Shaping an antibody Fv against an acyl carrier protein from Prevotellaceae

An asparagine, flanked by an aspartate and a serine where a loop runs into a helix, is the landmark of this site on an acyl carrier protein from Prevotellaceae. Around it lie leucines, serines and acidic side chains. Every structure and every statement about binding here comes from computational prediction, not from measurement.

The target sequence is MERKELTEKVKECIKSSLSDVKAVDELNDDTPLIAEDGETGLFDNSLCVLEVTSGLVTEFEVDPAIFKKESFKNVATLVDTIEEALGKK

The starting antibody Fv is VH: DVKLQESGGGSVKLGGSLKLSCVVSGFTFSSHVMSWVRQTPEKRLELVAVIIIKTSFAYYPDNVKGRFTISRDNAENTLYLQMSSLKSEDTALYYCARLNRKDLSFEYWGQGTSVTVSS VL: DIQLTQSPASLAVSLGQRATISCRASQSVSFKGKQQLHWYQHKPGQPPKLLIKYASTLVSGVPARFSGSGSGTDFTLNIHPVEEEDTATYYCQHFYIPDDTFGGGTKLEIK

Predicted complex (target, then binder):
């Protein structure tokens, strides 16, 4: 799967996983998810992480253990995590 | 008419194991985020575990991660907490609670089940 | 991790007076102008009860003598006038990533 296509599928999965929880604006590759110091990220609580991880595991059939805190820095790092996992299948 | 009833508490030795249950009624269990919250003897409230509706994915704070497992049986309307490697600081009153997934408030709570960990 | 410090640990207030309970977060719990903080009342022998959402929004059915205020790191629960039935421990809770934790509690007694 081409990275551009993977990125769009990840963005759609984030949106659908959070659709009942919060409004999700347009997502870019550098959109922060879990905030670092001085930033505001899309995920404002631990449930966002759980909901999105569950959606990604379902969509891509990956091992949930591949996801670490650093995977959720921004959209691009989340895509990196999934791309690596799919390459090892 | 929302009802949550915990059971399975008791006395257990250090390093021991115990499984708690929470039977629910008055709502569609399979469509709600559930949690365990405990009150310590010092009267502190501590989140223990949260489980989402679609998978076995769970959140655990660091002090119980790897020792506790939350699970659910949607067919039996029952939430579980499997506790292992119990420590004295795990002595508490354990509540089953329904979490509001939009604001993360704990909307409904049971009466609690007591766990005592002794040497 | 974000720590919540409640003060005082306990207080005794005369019937009809004002009780003021503080909750201080080690880091801001504000997200897009909404304070990610709730207040609970816990009476002996009963489960905890949600009083206030998002620092200041009173939950339906909670008496108007309860109010909440604050933003960022400093939050206050006020009870005025205090009544006999308000004898309880009061907790703040934050739900900002990576944590979802409670403050240490403030025990209120009516003297």
């Amino acid at each position: 799967m081409e990275r551009k296509e993977l990125t769009e599928k990840v963005k759609e999965c984030i949106k659908s996983s959070l659709s009942d929880v919060k409004a999700v604006d347009e997502l870019n590759d550098d959109t922060p998810l879990i905030a670092e110091d001085g930033e505001t990220g899309l995920f404002d609580n631990s449930l966002c992480v759980l909901e999105v991880t569950s959606g990604l595991v379902t969509e891509f059939e990956v091992d949930p253990a591949i996801f670490k805190k650093e995977s959720f820095k921004n959209v691009a790092t989340l895509v990196d995590t999934i791309e690596e996992a799919l390459g090892k299948k | 008419d929302v009802k949550l009833q915990e059971s399975g508490g008791g006395s257990v030795k250090l390093g021991g194991s115990l499984k708690l249950s929470c039977v629910v009624s008055g709502f569609t269990f399979s469509s709600h985020v559930m949690s365990w919250v405990r009150q310590t003897p010092e009267k502190r409230l501590e989140l223990v575990a949260v489980i989402i509706i679609k998978t076995s994915f769970a959140y655990y704070p660091d002090n119980v991660k790897g020792r506790f497992t939350i699970s659910r049986d949607n067919a039996e309307n029952t939430l579980y907490l499997q506790m292992s490697s119990l420590k004295s600081e795990d002595t508490a009153l354990y509540y089953c609670a329904r979490l509001n997934r939009k604001d993360l408030s704990f909307e409904y709570w049971g009466q609690g089940t007591s766990v005592t960990v002794s040497s | 991790d974000i720590q919540l410090t409640q003060s005082p640990a306990s207080l005794a207030v005369s019937l009809g007076q004002r009780a003021t309970i503080s909750c201080r977060a080690s880091q801001s719990v504000s997200f897009k102008g909404k304070q990610q903080l709730h207040w609970y009342q816990h009476k002996p022998g009963q489960p905890p009860k949600l009083l206030i959402k998002y620092a200041s929004t009173l939950v339906s059915g909670v008496p108007a003598r309860f109010s909440g205020s604050g933003s960022g790191t400093d939050f206050t629960l006020n009870i005025h006038p205090v009544e006999e039935e308000d004898t309880a421990t009061y907790y703040c809770q934050h739900f900002y990533i990576p944590d979802d934790t409670f403050g240490g509690g403030t025990k209120l007694e009516i003297k």

Binder residues are marked HC for the heavy chain or LC for the light chain, and unmarked residues belong to the target. Numbering runs sequentially along each chain and follows no antibody scheme. Each step mutates the best design so far, called the parent sequence, and is judged against it.

At the outset, CDR-H2 lies against the helix bearing Leu50 and Ser54, while CDR-H3 reaches Asp20, Asn45, Leu47 and Glu51. CDR-L1 and CDR-L3 cover the loop leading into that helix.

The first step pairs HC Thr55→Ser with HC Ala58→Ser in CDR-H2, where the original residues only graze Ser54 and Leu50, respectively. Predicted affinity decreases relative to the parent sequence, which is retained. Neither serine holds a steady target contact. Losing a methyl group at one position or adding a hydroxyl at the other may be responsible, but the effects cannot be separated.

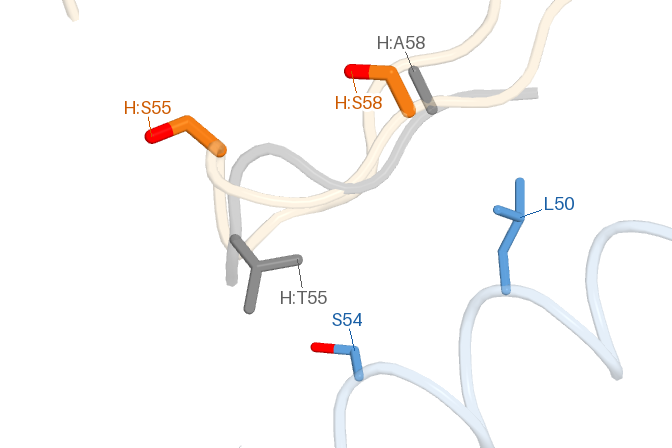
HC Thr55→Ser and HC Ala58→Ser are shown near Leu50 and Ser54, with old side chains in gray, new ones in orange and target residues in blue. Each close-up shows one of several predicted models, with close polar atoms joined by dashes; a bond that most other predictions lack is treated as absent in the text.

Next come HC Leu104→Thr in CDR-H3 and LC Tyr96→Glu in CDR-L3. The leucine rests against Asn45 and Leu47, and the tyrosine brushes Asp44. In the model this variant looks like a better binder, and it becomes the parent sequence. The threonine keeps the Asn45 contact, and the glutamate lightly touches Ser46. Elsewhere, HC Leu99 meets Leu47, and HC Arg101 and HC Lys102 reach Val21. CDR-H3 appears to settle more snugly, although neither mutation can be credited alone.

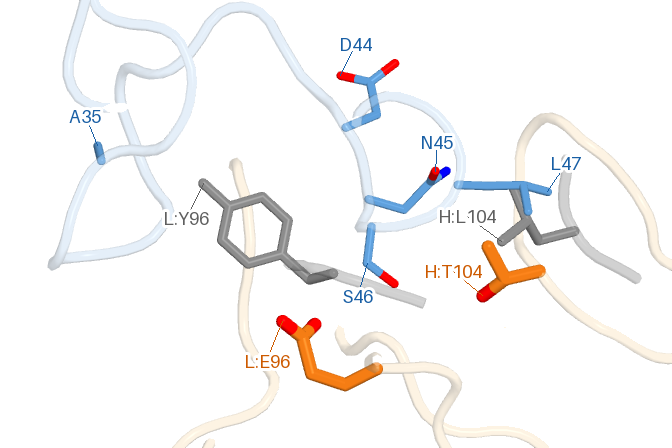
HC Leu104→Thr and LC Tyr96→Glu are shown with Asp44, Asn45, Ser46 and Leu47.

HC Arg101→Trp replaces a CDR-H3 arginine that forms salt bridges with Asp20 and Glu51 and lies against Val21. The computed outcome is a loss of binding, so the arginine stays. Tryptophan contacts Val21 and Cys48 and makes a backbone hydrogen bond to Asn45, but it cannot pair with either carboxylate. HC Lys54 picks up a salt bridge to Asp20, which seems not to compensate.

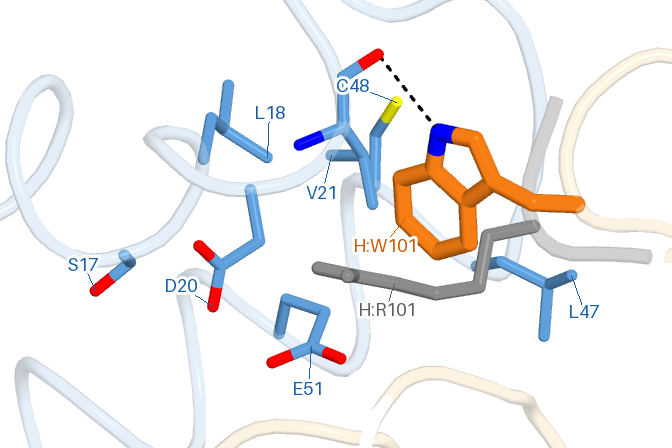
HC Arg101→Trp is shown with Asp20, Val21, Cys48 and Glu51.

The same salt-bridging arginine changes in HC Arg101→Leu, accompanied by LC Lys32→Glu. That CDR-L1 lysine pairs with Asp44, touches Glu39 and hydrogen-bonds to the backbone at Gly38 and Gly41, although it sits near the like-charged Lys22. Affinity is predicted to fall, and both mutations are discarded. The leucine touches Val21, Leu47 and Glu51, while the glutamate meets Thr40 and puts negative charge beside Asp44. Removing two positive charges from an acidic surface is a plausible cause, with each mutation's share unknown.

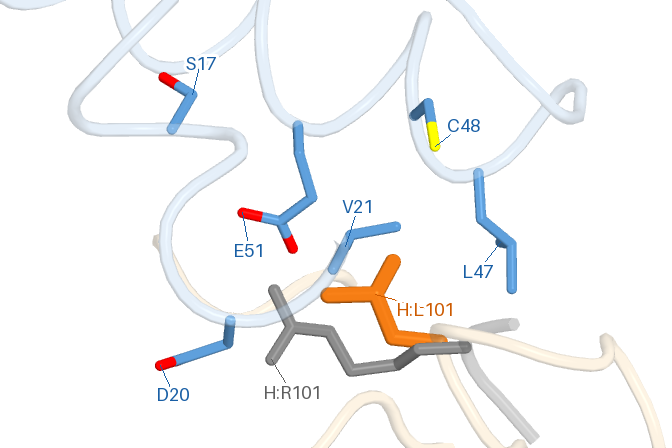
HC Arg101→Leu is shown with Asp20, Val21, Leu47 and Glu51.

HC Leu99→Tyr alters the CDR-H3 leucine that nestles against Leu47. The variant looks like a far worse binder in the prediction and is dropped. The complex can no longer be modelled with confidence, so no new contacts can be described. One possibility is that the longer, rigid tyrosine does not fit where the two leucines meet.

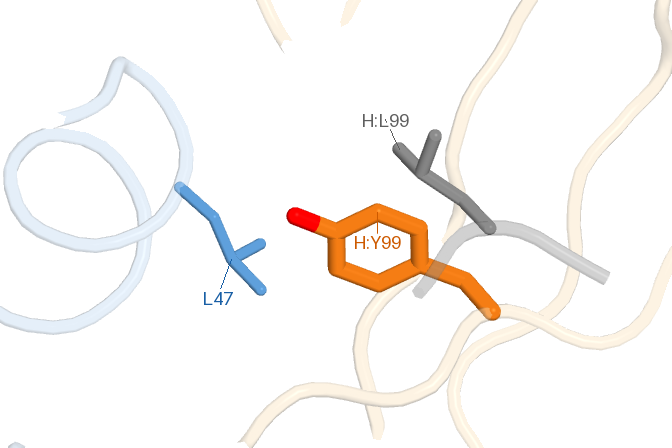
HC Leu99→Tyr is shown beside Leu47.

HC Ile52→Lys changes a CDR-H2 residue that lies across Leu50, Glu51 and Ser54. The outcome is a large loss of predicted binding, and the isoleucine is kept. The lysine does form a salt bridge with Glu51 and a hydrogen bond to Ser54. However, it leaves Leu50, and HC Thr55 loses its own hydrogen bond to Ser54. A compact nonpolar group probably suits this spot because burying a charge costs more than the new bonds repay.

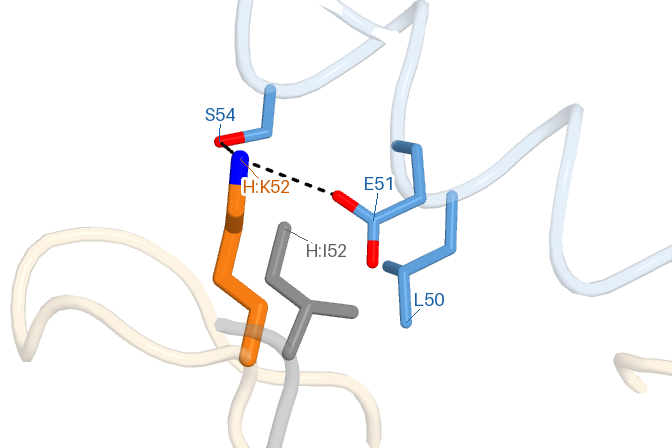
HC Ile52→Lys is shown with Leu50, Glu51 and Ser54.

Also in CDR-H2, HC Phe57→Tyr adds a hydroxyl to a ring that contacts Leu50, Thr53, Ser54 and Pro64. Computed affinity matches that of the parent sequence, which is unchanged. The tyrosine keeps all these contacts except Thr53 and gains no hydrogen bond, suggesting that the ring does the work.

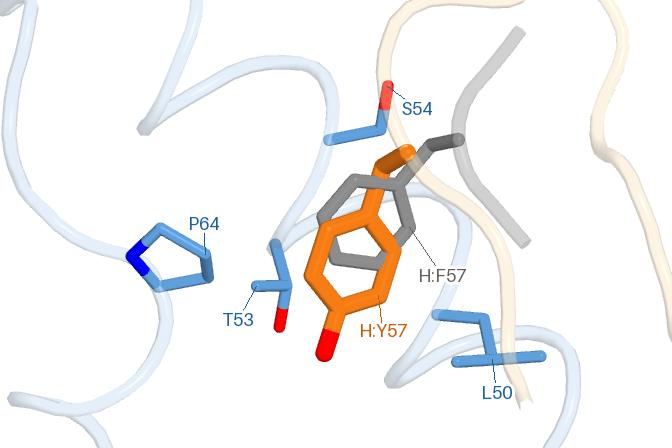
HC Phe57→Tyr is shown with Leu50, Thr53, Ser54 and Pro64.

HC Thr104→Arg lengthens the side chain that rests on Asn45. As modelled, this variant is neither a better nor a worse binder, and it is not adopted. Arginine reaches Leu47 as well as Asn45, and LC Glu96 gains contacts with Asn45 and Ser46. Meanwhile HC Leu99 loses Leu47, HC Tyr59 loses Leu50, and HC Lys102 gives up a backbone hydrogen bond to Asn45. The gains and losses appear to cancel.

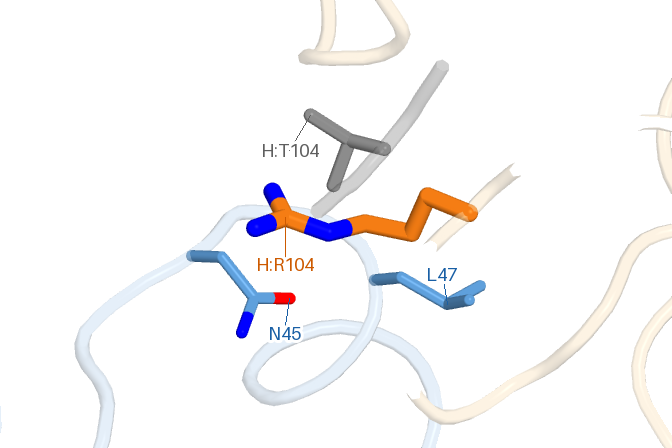
HC Thr104→Arg is shown with Asn45 and Leu47.

In CDR-L1, LC Phe31→Trp enlarges a ring that touches Gly38, Phe43 and Asp44. The predicted outcome is a gain in binding, and the variant becomes the parent sequence. Tryptophan leaves Gly38 but spreads over Ile34, Phe43, Asp44, Asn45 and Ser46, while LC Phe95 gains a backbone hydrogen bond to Ser46. The broad indole probably covers the junction of loop and helix more completely.

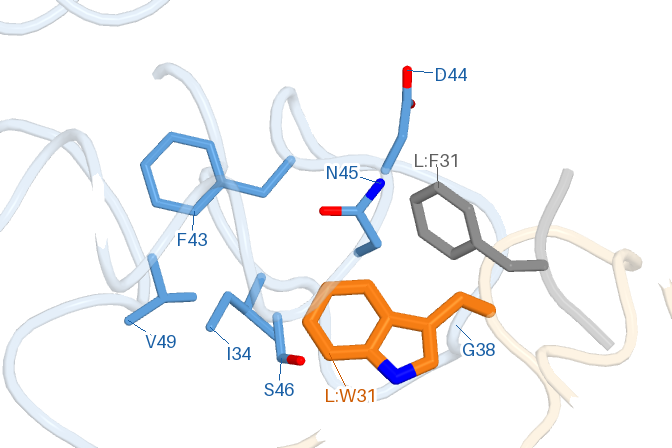
LC Phe31→Trp is shown with Ile34, Gly38, Phe43, Asp44, Asn45 and Ser46.

The following step combines HC Thr55→Gln with LC Trp31→Arg. The threonine now touches Thr58, and the tryptophan spans Ile34 and Phe43 through Ser46. Predicted affinity is lower than that of the parent sequence, so neither mutation is carried forward. Glutamine finds no lasting partner. Arginine contacts Gly38 and Asp44 and hydrogen-bonds to the Asp44 backbone, but forms no salt bridge. The lost aromatic coverage is a likely cause, although the glutamine may contribute.

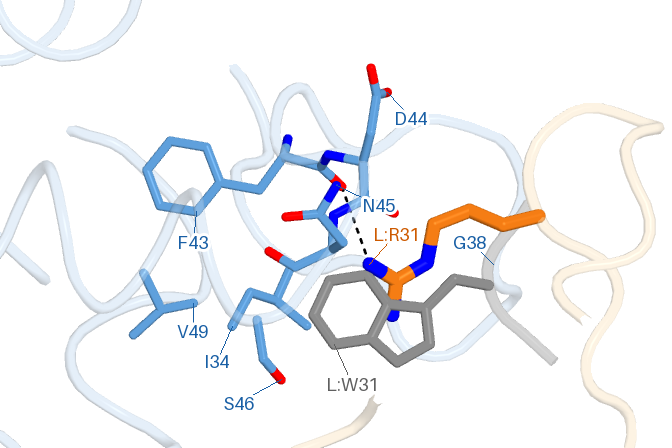
LC Trp31→Arg is shown with Ile34, Gly38, Phe43, Asp44, Asn45 and Ser46.

LC Gln36→Phe replaces a CDR-L1 residue in glancing contact with Asp44 and Asn45. The variant is predicted to bind about as well as the parent sequence, and the glutamine remains. The new ring leans on Asn45, and LC Trp31 gains a hydrogen bond to the Phe43 backbone, while HC Lys54 loses one to the Ser16 backbone. A nonpolar ring may have little to gain against a polar asparagine.

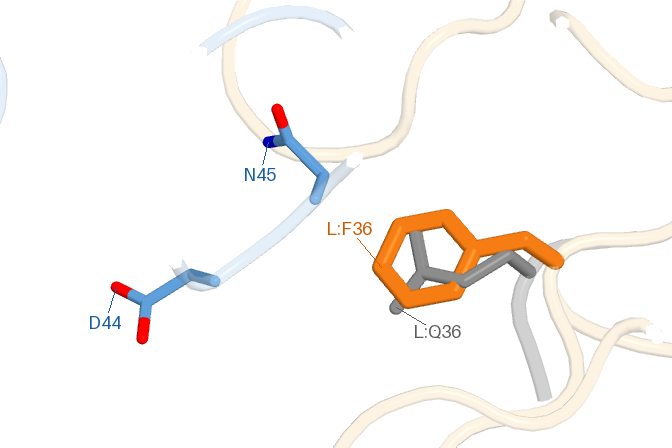
LC Gln36→Phe is shown with Asp44 and Asn45.

LC Lys32→Ser removes the lysine that pairs with Asp44, hydrogen-bonds to the Gly41 backbone and lies near Lys22. The computed outcome is no real change in binding, and the parent sequence stands. Serine only skims Ala35 and Glu39 through Gly41, while LC Trp31 extends to Val49. The salt bridge thus seems dispensable, perhaps because repulsion from Lys22 offsets it.

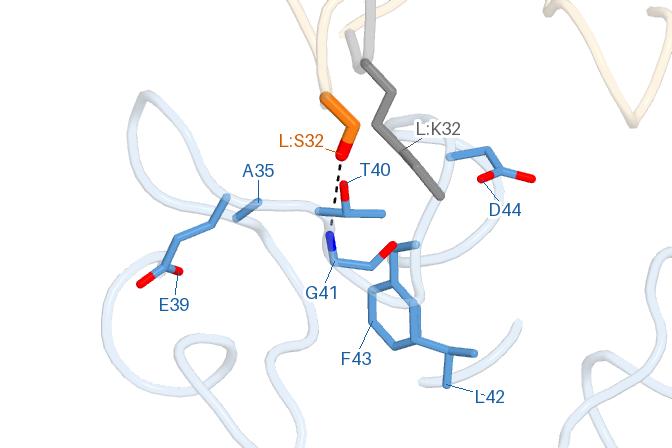
LC Lys32→Ser is shown with Ala35, Glu39, Thr40, Gly41 and Asp44.

HC Thr104→Val exchanges a hydroxyl for a methyl group on the residue touching Asn45. Modelled affinity is level with that of the parent sequence, so threonine is retained. Valine, nearly identical in shape, keeps Asn45 and adds Leu47. The hydroxyl is apparently not essential.

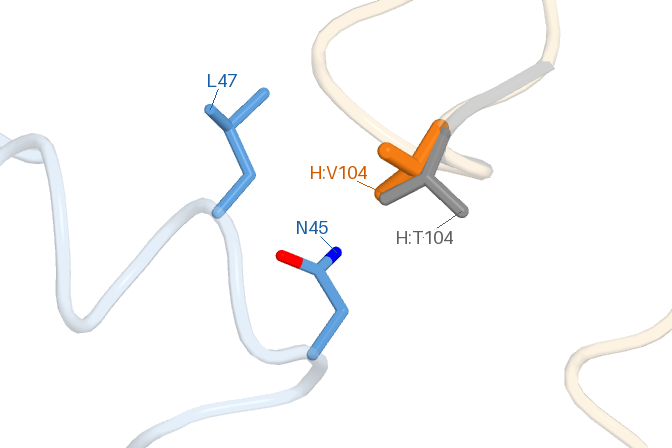
HC Thr104→Val is shown with Asn45 and Leu47.

HC Thr104→Lys puts a long, charged side chain at the same Asn45 contact. This variant looks like a worse binder in the model and is set aside. Lysine forms a salt bridge with Asp44 and touches Asn45 and Leu47, but HC Leu99 loses Leu47, and CDR-H2 loses contacts with Ser16 and Thr58. Both long side chains tried here seem to displace HC Leu99. The contacts do not settle why arginine breaks even and lysine does not.

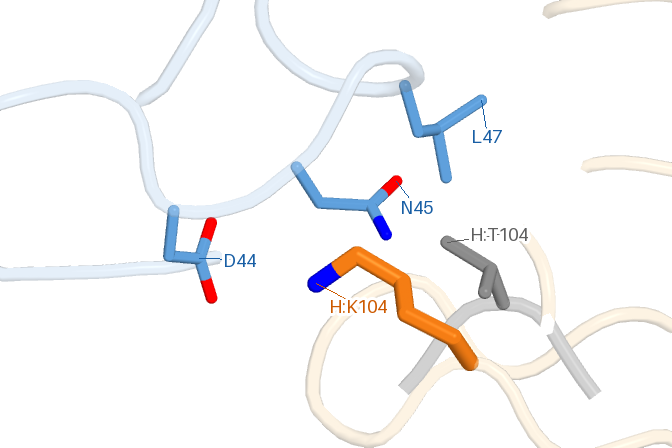
HC Thr104→Lys is shown with Asp44, Asn45 and Leu47.

LC Ile97→Gly removes a CDR-L3 side chain that initially contacted Ile34, Asn45 and Ser46 but now merely grazes Ser46. The outcome is a gain in predicted binding, and this variant becomes the parent sequence. Glycine has no stable target contact, and the changes appear in the heavy chain. HC Tyr59 hydrogen-bonds to the Leu50 backbone, HC Thr55 meets Ser54 and HC Lys102 regains Val21. In exchange, HC Ile52 and HC Phe57 leave Leu50, and the latter also leaves Pro64. Less bulk or a more flexible loop may let the Fv reseat, but the contacts alone do not explain the gain.

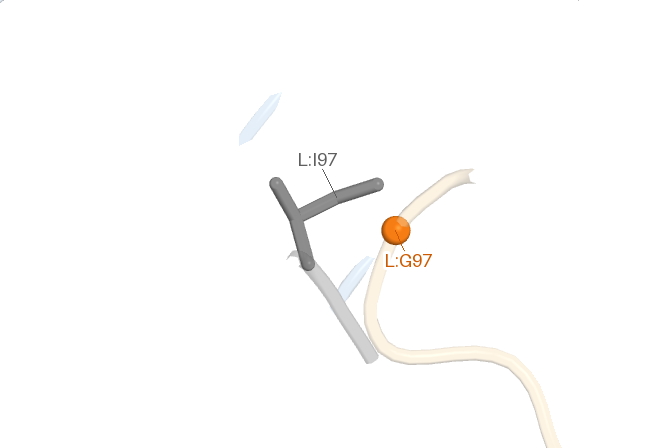
LC Ile97→Gly is shown with no target residue close enough to be drawn.

HC Lys102→Asp reverses the charge of a CDR-H3 residue that touches Val21 and makes a backbone hydrogen bond to Asn45. Computed affinity decreases, so the lysine stays. Aspartate preserves the backbone bond but loses Val21, and neighboring HC Arg101 loses Ser17, Leu47 and its salt bridge to Glu51. A short acidic side chain near an acidic surface probably unsettles this part of the loop.

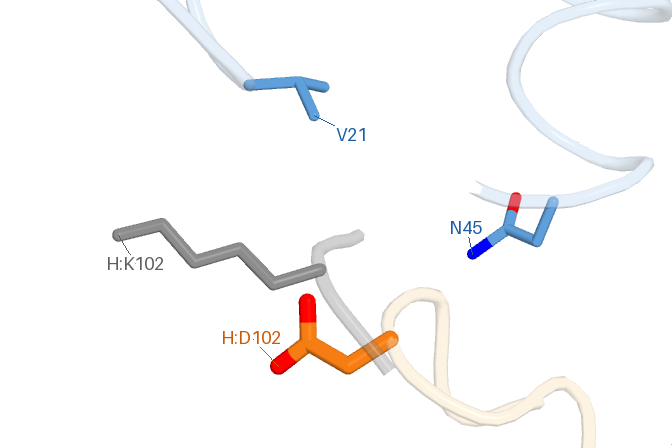
HC Lys102→Asp is shown with Val21 and Asn45.

HC Asp103→Thr neutralizes the adjacent residue, which has only a faint contact with Asn45. The variant looks neither better nor worse in the prediction, and the parent sequence is kept. Threonine makes no persistent target contact, although LC Phe95 gains a backbone hydrogen bond to Ser46. This side chain seems to contribute little to the interface.

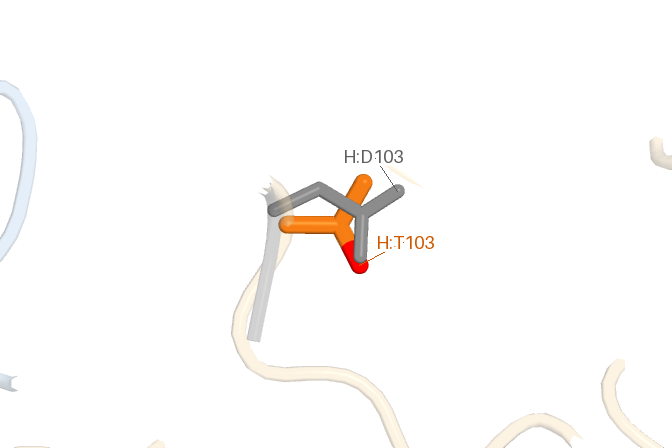
HC Asp103→Thr is shown with no target residue near enough to be drawn.

The best design overall carries HC Leu104→Thr, LC Phe31→Trp, LC Tyr96→Glu and LC Ile97→Gly. It is predicted to bind far better than the starting Fv, and its interface is modelled with confidence.

Its sequence is VH: DVKLQESGGGSVKLGGSLKLSCVVSGFTFSSHVMSWVRQTPEKRLELVAVIIIKTSFAYYPDNVKGRFTISRDNAENTLYLQMSSLKSEDTALYYCARLNRKDTSFEYWGQGTSVTVSS VL: DIQLTQSPASLAVSLGQRATISCRASQSVSWKGKQQLHWYQHKPGQPPKLLIKYASTLVSGVPARFSGSGSGTDFTLNIHPVEEEDTATYYCQHFEGPDDTFGGGTKLEIK

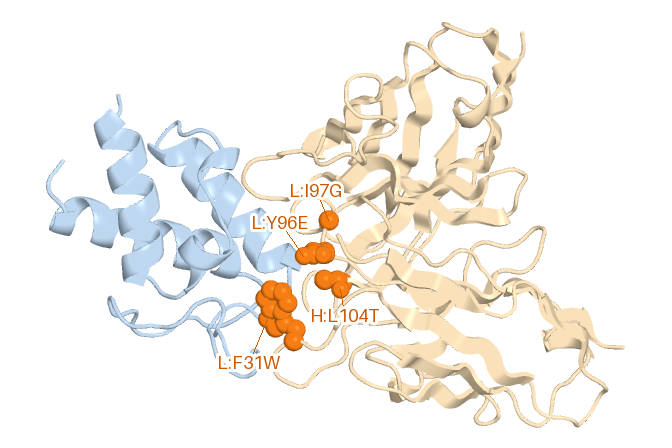
The final complex is shown with the target in pale blue, the binder in pale orange and the side chains that differ from the start as orange spheres.

Against this target, the predictions favor a broad aromatic side chain at LC 31, where tryptophan covers Ile34 and Phe43 through Ser46. Along the helix they favor compact nonpolar residues, with HC Leu99 against Leu47 and HC Ile52 beside Glu51, together with a phenylalanine or tyrosine ring at HC 57. In CDR-H3 they favor HC Arg101, which pairs with Glu51, and HC Lys102, which joins it against Val21. Threonine or valine suffices beside Asn45 at HC 104, and glycine is preferred to isoleucine at LC 97. The positions LC 32, LC 36 and HC 103 each tolerate the single mutation tried there.

The predictions disfavor tyrosine at HC 99, an uncharged replacement at HC 101 and aspartate at HC 102. They also caution against adding positive charge simply because the target is acidic, since lysines at HC 52 and HC 104 each form a salt bridge yet lower predicted binding. Charge appears most useful where the side chain also fits and leaves its neighbors' contacts intact.